Antibody mutations against an HPt domain-containing protein

A glutamate projecting from a helix, within reach of both antibody chains, marked this site on an HPt domain-containing protein from Planctomycetota. All structures and binding effects described here were computed, and none was measured.

Target: MEFNINPNHQQQPTNRLVSTYSGDPEIHDLVVEFVREMPHRVRLANEAFMRGDRLRLQFWAHQMHGGAGGYGFLEISKKAAILEKTISTNQPLENIFQALLVVTNLCERASAN

Starting antibody Fv: VH: EVQLVESGGGLVQPKGSLKLSCAASGFTFSIYIMNWVRQAPGKGLEWVARIYNKPFDYVTYYADSVKDRFTISRDDSQSMLYLQMNNLKTEDTAMYYCVRQGKQYWGQGTSVTVSS VL: DIQMTQSPASLSASVGETVTITCRASGNIDNWLAWFQQKQGKSPQLLVYNANNLADGVPSRFSGSGSGTQYSLKINSLQPEDFGSYYCQHKEMDRTTFGGGTKLEIK

This is the structural model for those sequences.
Amino acid sequence: MEFNINPNHQQQPTNRLVSTYSGDPEIHDLVVEFVREMPHRVRLANEAFMRGDRLRLQFWAHQMHGGAGGYGFLEISKKAAILEKTISTNQPLENIFQALLVVTNLCERASAN
Amino acid sequence: EVQLVESGGGLVQPKGSLKLSCAASGFTFSIYIMNWVRQAPGKGLEWVARIYNKPFDYVTYYADSVKDRFTISRDDSQSMLYLQMNNLKTEDTAMYYCVRQGKQYWGQGTSVTVSS
Amino acid sequence: DIQMTQSPASLSASVGETVTITCRASGNIDNWLAWFQQKQGKSPQLLVYNANNLADGVPSRFSGSGSGTQYSLKINSLQPEDFGSYYCQHKEMDRTTFGGGTKLEIK
């Protein structure tokens, strides 16, 4: 069975989440650094979840809500706010995990360009 | 023109206190994460402290060597970065640099000497 | 915590020679590494970021390379203005770590 390779697929990725500040020369370098920090931020969130540390995960979600919004990732910011509320209202662990997965999947798609 | 101008260094006795300031100009200070880095005479670079900006609730981090003795803070309305240094030790003797994170820029430094 | 081991600690070379300075991280840092030059009496200046990207205004005789835990700064055709100290830097969310430095002396 042969794979059907689309030669244009890599030039226009459909899952990339681009900052609304990608064209702002003052902010762009900050967006680049924020995106490069994203794997470490995701690791910290997953560690907090695995340890059952709800307060640490809630603080993480709060900071992601503000920080992602500040660097032009509005969808990440919105989903982080939902995660924060899910934790603060003591919803079941399964609901918190699903909200966390939504945020972390978006974080993995983040791009400065 | 980007400028970072450190001040407040000087000679201080062990267990004393000193507050360093860094005046920023030529850029939007409030969007940048800020750091202090030091260099003892004839030695290498050692990171001291970091303060995030408002979207991250101004969270701070410190090197183990200065934790609980030093406090980093900022005043975004005046574009100022600070380092409060308490219970100073001779090993804190260094040039202290104010450092903008991201598009990195380093000040010229202010000298701190801790000696009896 | 990631430790950065930089070598050599000092190096002498002649104008026109090529030198290489290395940094080893105690764990995978995924190209999160910068190189700085510090001339005597001056503050450090960025040379390379993200392991292999030259900063604006840096001569093309400088280059960075590496991956995983092993990284290098290469200076081709040394010039008199290249002498000084060189540092690698790795940054995490909650800390920054510098290599121990390399003093480059021009013969």

Numbering runs sequentially along each chain. HC and LC mark the antibody's heavy and light chains; unprefixed residues, like that glutamate, E33, belong to the target. Each round mutated the reference, the best design so far.

1. HC Y32K replaced a CDR-H1 tyrosine that hydrogen-bonded to the E26 backbone and rested against L30. The modelled interface improved greatly, making this the reference. Lysine kept the hydrogen bond and formed a salt bridge with D29, while the HC K103 backbone also reached D29. Positive charge probably suited this acidic patch.

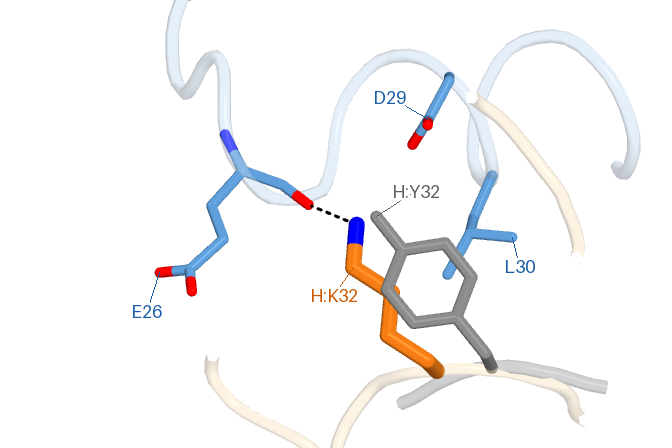
HC Y32K beside E26, D29 and L30, with the old side chain gray, the new orange and target residues blue. Each close-up shows one of several predicted models, with close polar atoms joined by dashes; the discussion ignores those that don't recur across predictions.

2. HC F27L + HC T28Y + HC G102F changed two CDR-H1 residues, which respectively grazed and hydrogen-bonded to E26, and a CDR-H3 glycine whose backbone bonded to E33. The variant underperformed badly in silico. No reliable pose emerged; the added rings may have crowded the site.

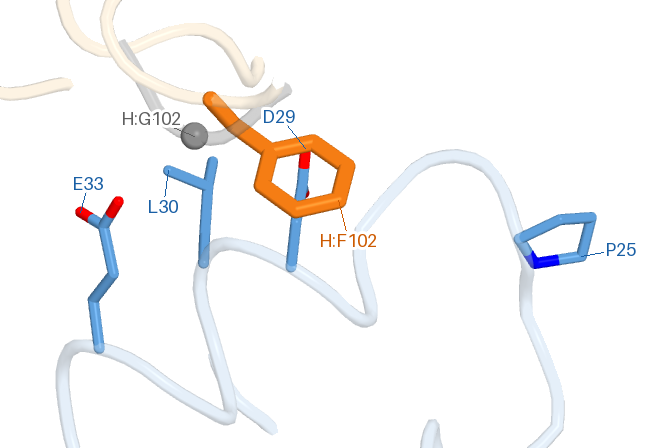
HC G102F, overlaid on the earlier pose, with P25, D29, L30 and E33.

3. HC G102R altered only that glycine facing E33. A large predicted loss followed, and the complex could not be modelled confidently. Despite its complementary charge, arginine was probably hard to accommodate so close to the helix.

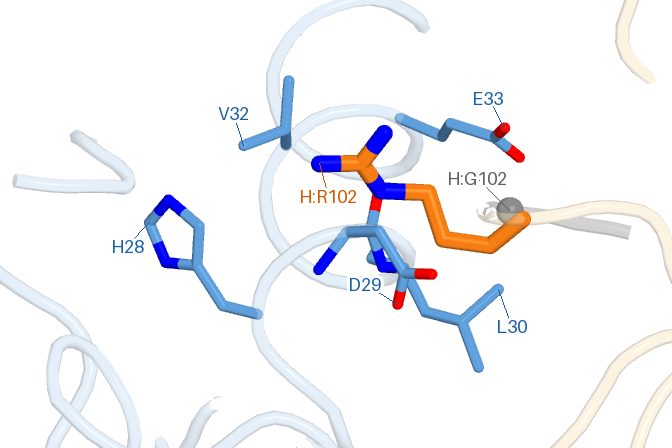
HC G102R, overlaid on the earlier pose, with D29, L30 and E33.

4. HC I31L + HC I33T + HC K103R replaced an isoleucine lying against E26 and I27, another brushing L30 and Y71, and the lysine whose backbone bonded to D29. The modelled interface deteriorated sharply. With no dependable pose, the cause remained unclear.

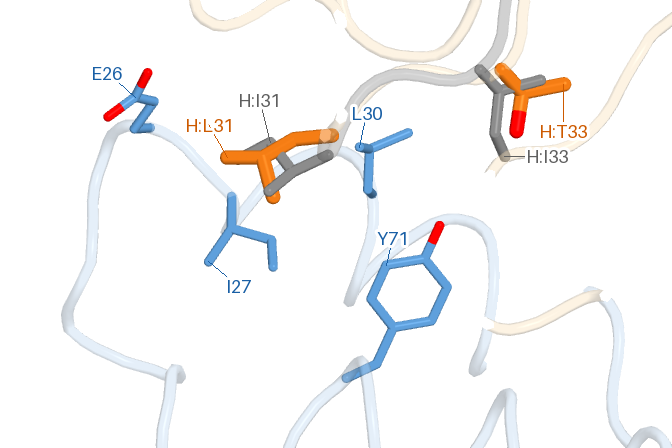
HC I31L + HC I33T with E26, I27, L30 and Y71.

5. HC K32Y + HC Q101N + LC D30G changed the lysine pairing with D29, a glutamine hydrogen-bonded to E33 and an aspartate skimming R36. The predicted loss was large, leaving the pose uncertain. Undoing round 1 likely contributed, and the shorter asparagine may have fallen short of E33.

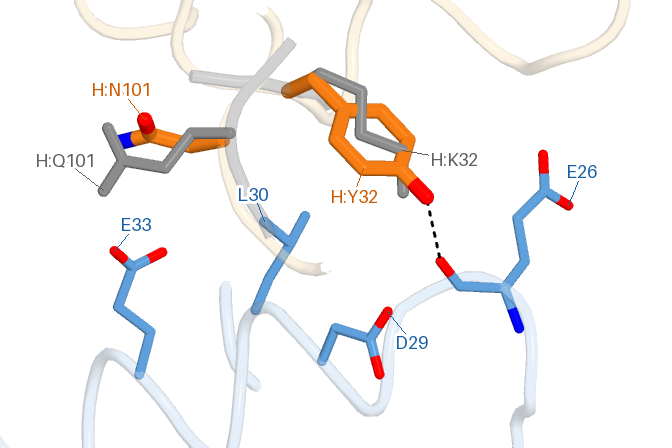
HC K32Y + HC Q101N with E26, D29, L30 and E33.

6. HC K32R + HC G102T + LC K91R replaced the lysine at D29, the glycine at E33 and a CDR-L3 lysine salt-bridged to E33. This combination outperformed the reference in silico and succeeded it. Both arginines kept their salt bridges, and HC R32 also lay against L30. HC T102 nestled against D29 and E33, hydrogen-bonding to D29, while HC Y52 and HC N53 gained bonds to E37 and Y71. A small polar residue plausibly filled available space, although no mutation could be credited individually.

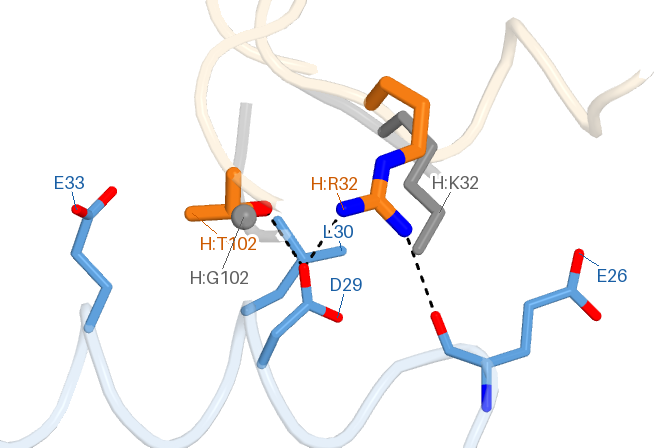
HC K32R + HC G102T with E26, D29, L30 and E33.

7. LC N31D put negative charge on a CDR-L1 position that only brushed R36. Predicted binding was essentially unchanged, so the reference stayed. Aspartate remained just as peripheral, apparently forming no salt bridge.

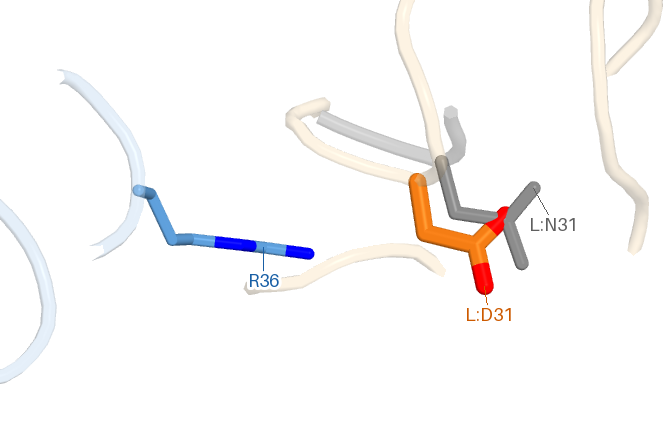
LC N31D beside R36.

8. HC Y52V + HC V59Y + HC T102R changed CDR-H2 residues bonded to E37 and resting on Q63, plus the threonine against D29 and E33. The modelled interface deteriorated markedly. HC V52 made no lasting contact, and HC Y59 leaned on target F59. HC R102 reached the D29 backbone, L30 and E33 without a salt bridge, and HC Q101 lost its bond to E33. Bulk at HC 102 was again a suspect, alongside the missing tyrosine.

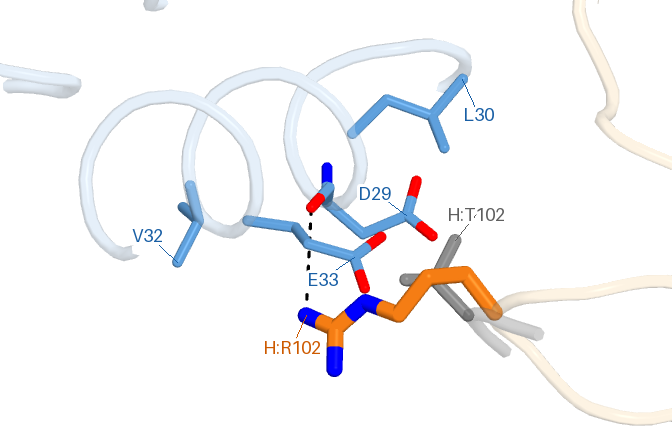
HC T102R with D29, L30, V32 and E33.

9. HC P55E replaced a CDR-H2 proline that sat on G70 and bonded backbone to backbone with G67. The variant underperformed in silico. Both contacts survived, although LC D30 lost its backbone bond to R36. The local contacts offered no explanation; proline's rigidity may have steadied the loop.

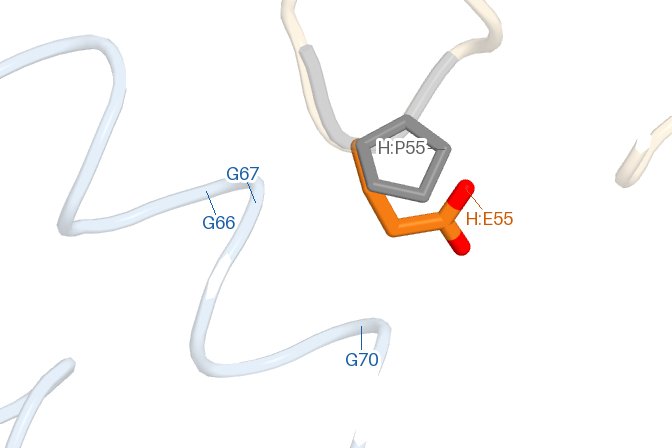
HC P55E with G66, G67 and G70.

10. LC N31D + LC A55K + LC E92D combined the mutation near R36 with two at positions lacking steady target contact. The result was a predicted gain and a new reference. LC D92 hydrogen-bonded to and lay against H40, the LC D31 backbone bonded to R36, and LC K55 stayed clear. HC T102 gained a bond to E33, while HC Y52 and HC Q101 lost theirs to E37 and E33. Since LC N31D alone had been neutral, the H40 contact was a plausible but unisolated contributor.

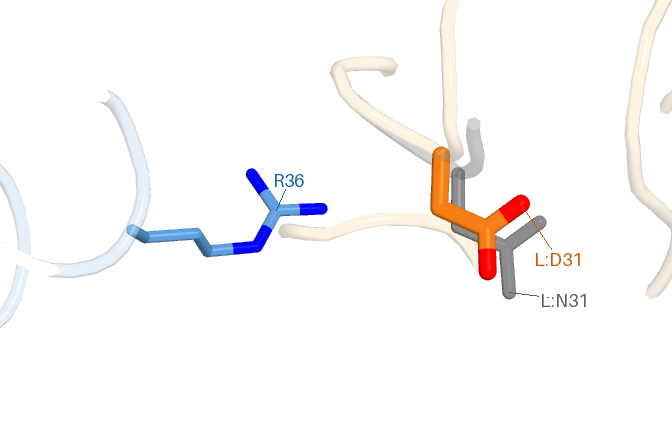
LC N31D beside R36, with the old binder overlaid on the new pose.

11. HC K103R exchanged a CDR-H3 lysine resting against D29. The variant performed about equally in silico and was not kept. Arginine made the same contact, suggesting either basic residue served, although LC R91 lost its salt bridge to E37.

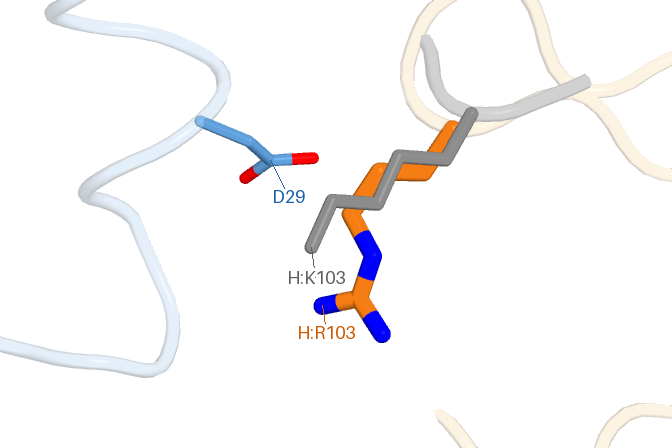
HC K103R beside D29.

12. HC T102G + LC W32Q + LC R91Q replaced the threonine against D29 and E33, a CDR-L1 tryptophan covering R36 and E37, and the arginine bridging E33 and E37. The modelled interface deteriorated severely and the pose shifted. HC G102 and LC Q91 only grazed the helix, while LC Q32 bonded to the R36 backbone and touched E37. Losing packing and charge together probably loosened the fit.

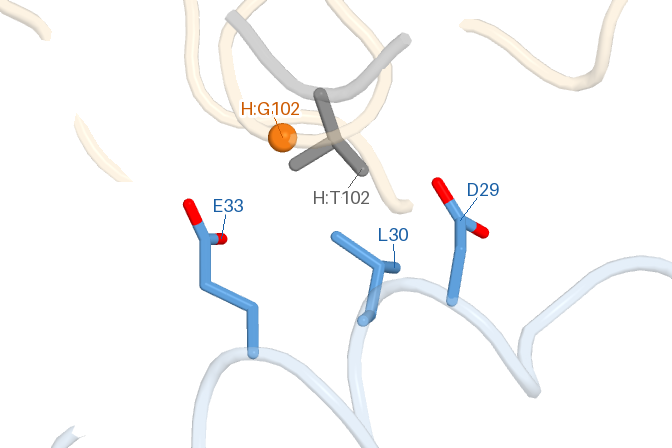
HC T102G with D29, L30 and E33.

13. LC R91I altered only the arginine paired with E33 and E37. It brought a large predicted loss. Isoleucine offered just a backbone bond to R36, and the bonds from HC T102 to E33 and from LC D31 and LC N50 to R36 disappeared. The glutamates apparently needed a positive partner here.

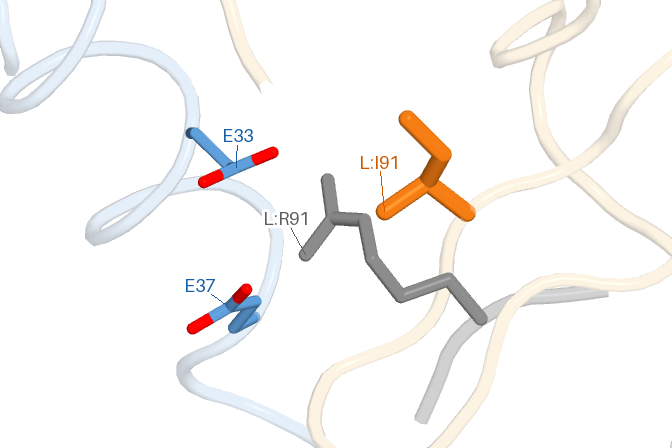
LC R91I with E33 and E37.

14. HC F27I + HC V59N + LC R91Y changed a phenylalanine without steady contact, a valine now against target F59, and the same arginine. In silico, the variant underperformed by a wide margin. The new HC residues scarcely touched the target. LC Y91 hydrogen-bonded to E37, probably a poor substitute for the salt bridges.

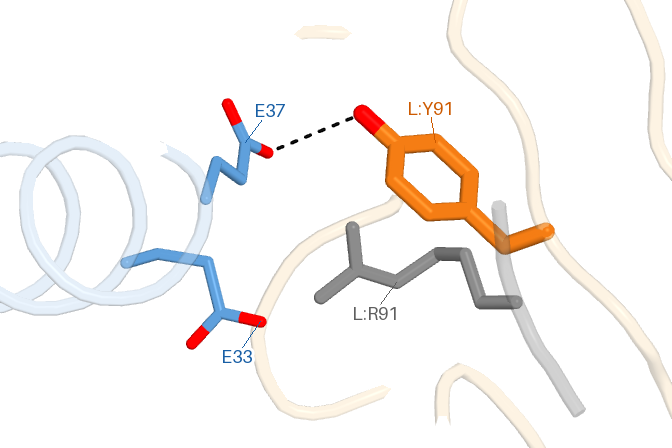
LC R91Y with E33 and E37.

15. HC T28H + HC F56T + LC W32E replaced the threonine bonded to E26, a CDR-H2 phenylalanine nestled among F34, R41, Q63, G67 and Y71, and the tryptophan over R36 and E37. A steep predicted loss resulted, with no trustworthy pose. Removing both aromatic rings likely sacrificed much packing, and LC E32 may have repelled E37.

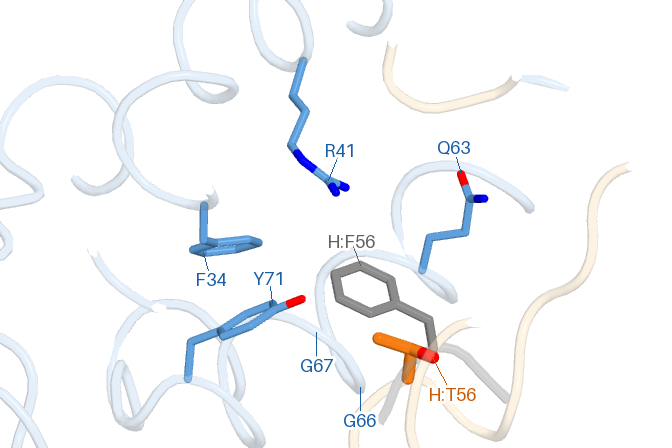
HC F56T with F34, R41, Q63, G66, G67 and Y71.

16. HC I33S + HC P55M + LC N50Q changed an isoleucine grazing Y71, the proline at G67 and G70, and a CDR-L2 asparagine hydrogen-bonded to R36. The modelled interface deteriorated greatly. HC M55 touched G70 and Y71 but lost the G67 bond, LC Q50 touched R36 without bonding, and HC S33 lost contact. Neighboring HC F56 let go of R41 and its bond to Q63, suggesting a disturbed loop.

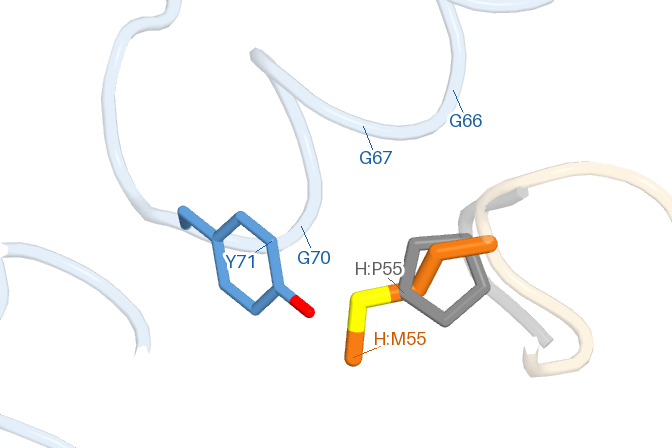
HC P55M with G66, G67, G70 and Y71.

The best design came from round 10 and far outperformed the start in silico, with a confidently modelled interface. It carried HC Y32R + HC G102T + LC N31D + LC A55K + LC K91R + LC E92D.

Final design: VH: EVQLVESGGGLVQPKGSLKLSCAASGFTFSIRIMNWVRQAPGKGLEWVARIYNKPFDYVTYYADSVKDRFTISRDDSQSMLYLQMNNLKTEDTAMYYCVRQTKQYWGQGTSVTVSS VL: DIQMTQSPASLSASVGETVTITCRASGNIDDWLAWFQQKQGKSPQLLVYNANNLKDGVPSRFSGSGSGTQYSLKINSLQPEDFGSYYCQHRDMDRTTFGGGTKLEIK

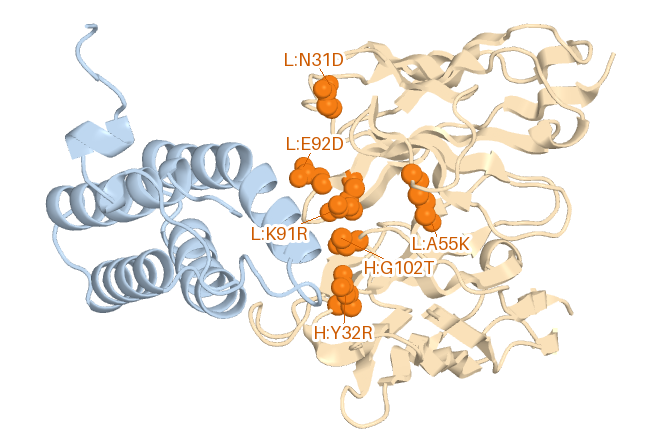
The final complex, with the target pale blue, the binder pale orange and mutated side chains as orange spheres.

The predictions favored positive charge facing the target's acidic helix, at HC 32 for D29 and at LC 91 for E33 and E37, with a small residue such as threonine at HC 102. The best model also kept aromatic packing from HC F56 near F34 and Y71 and from LC W32 over R36 and E37, proline at HC 55 against G67 and G70, and short polar residues at LC 50 and LC 92 for R36 and H40. Of these, only the proline was tested alone. The predictions argued against bulk at HC 102, uncharged residues at LC 91, replacing that proline and, less certainly, removing either aromatic ring.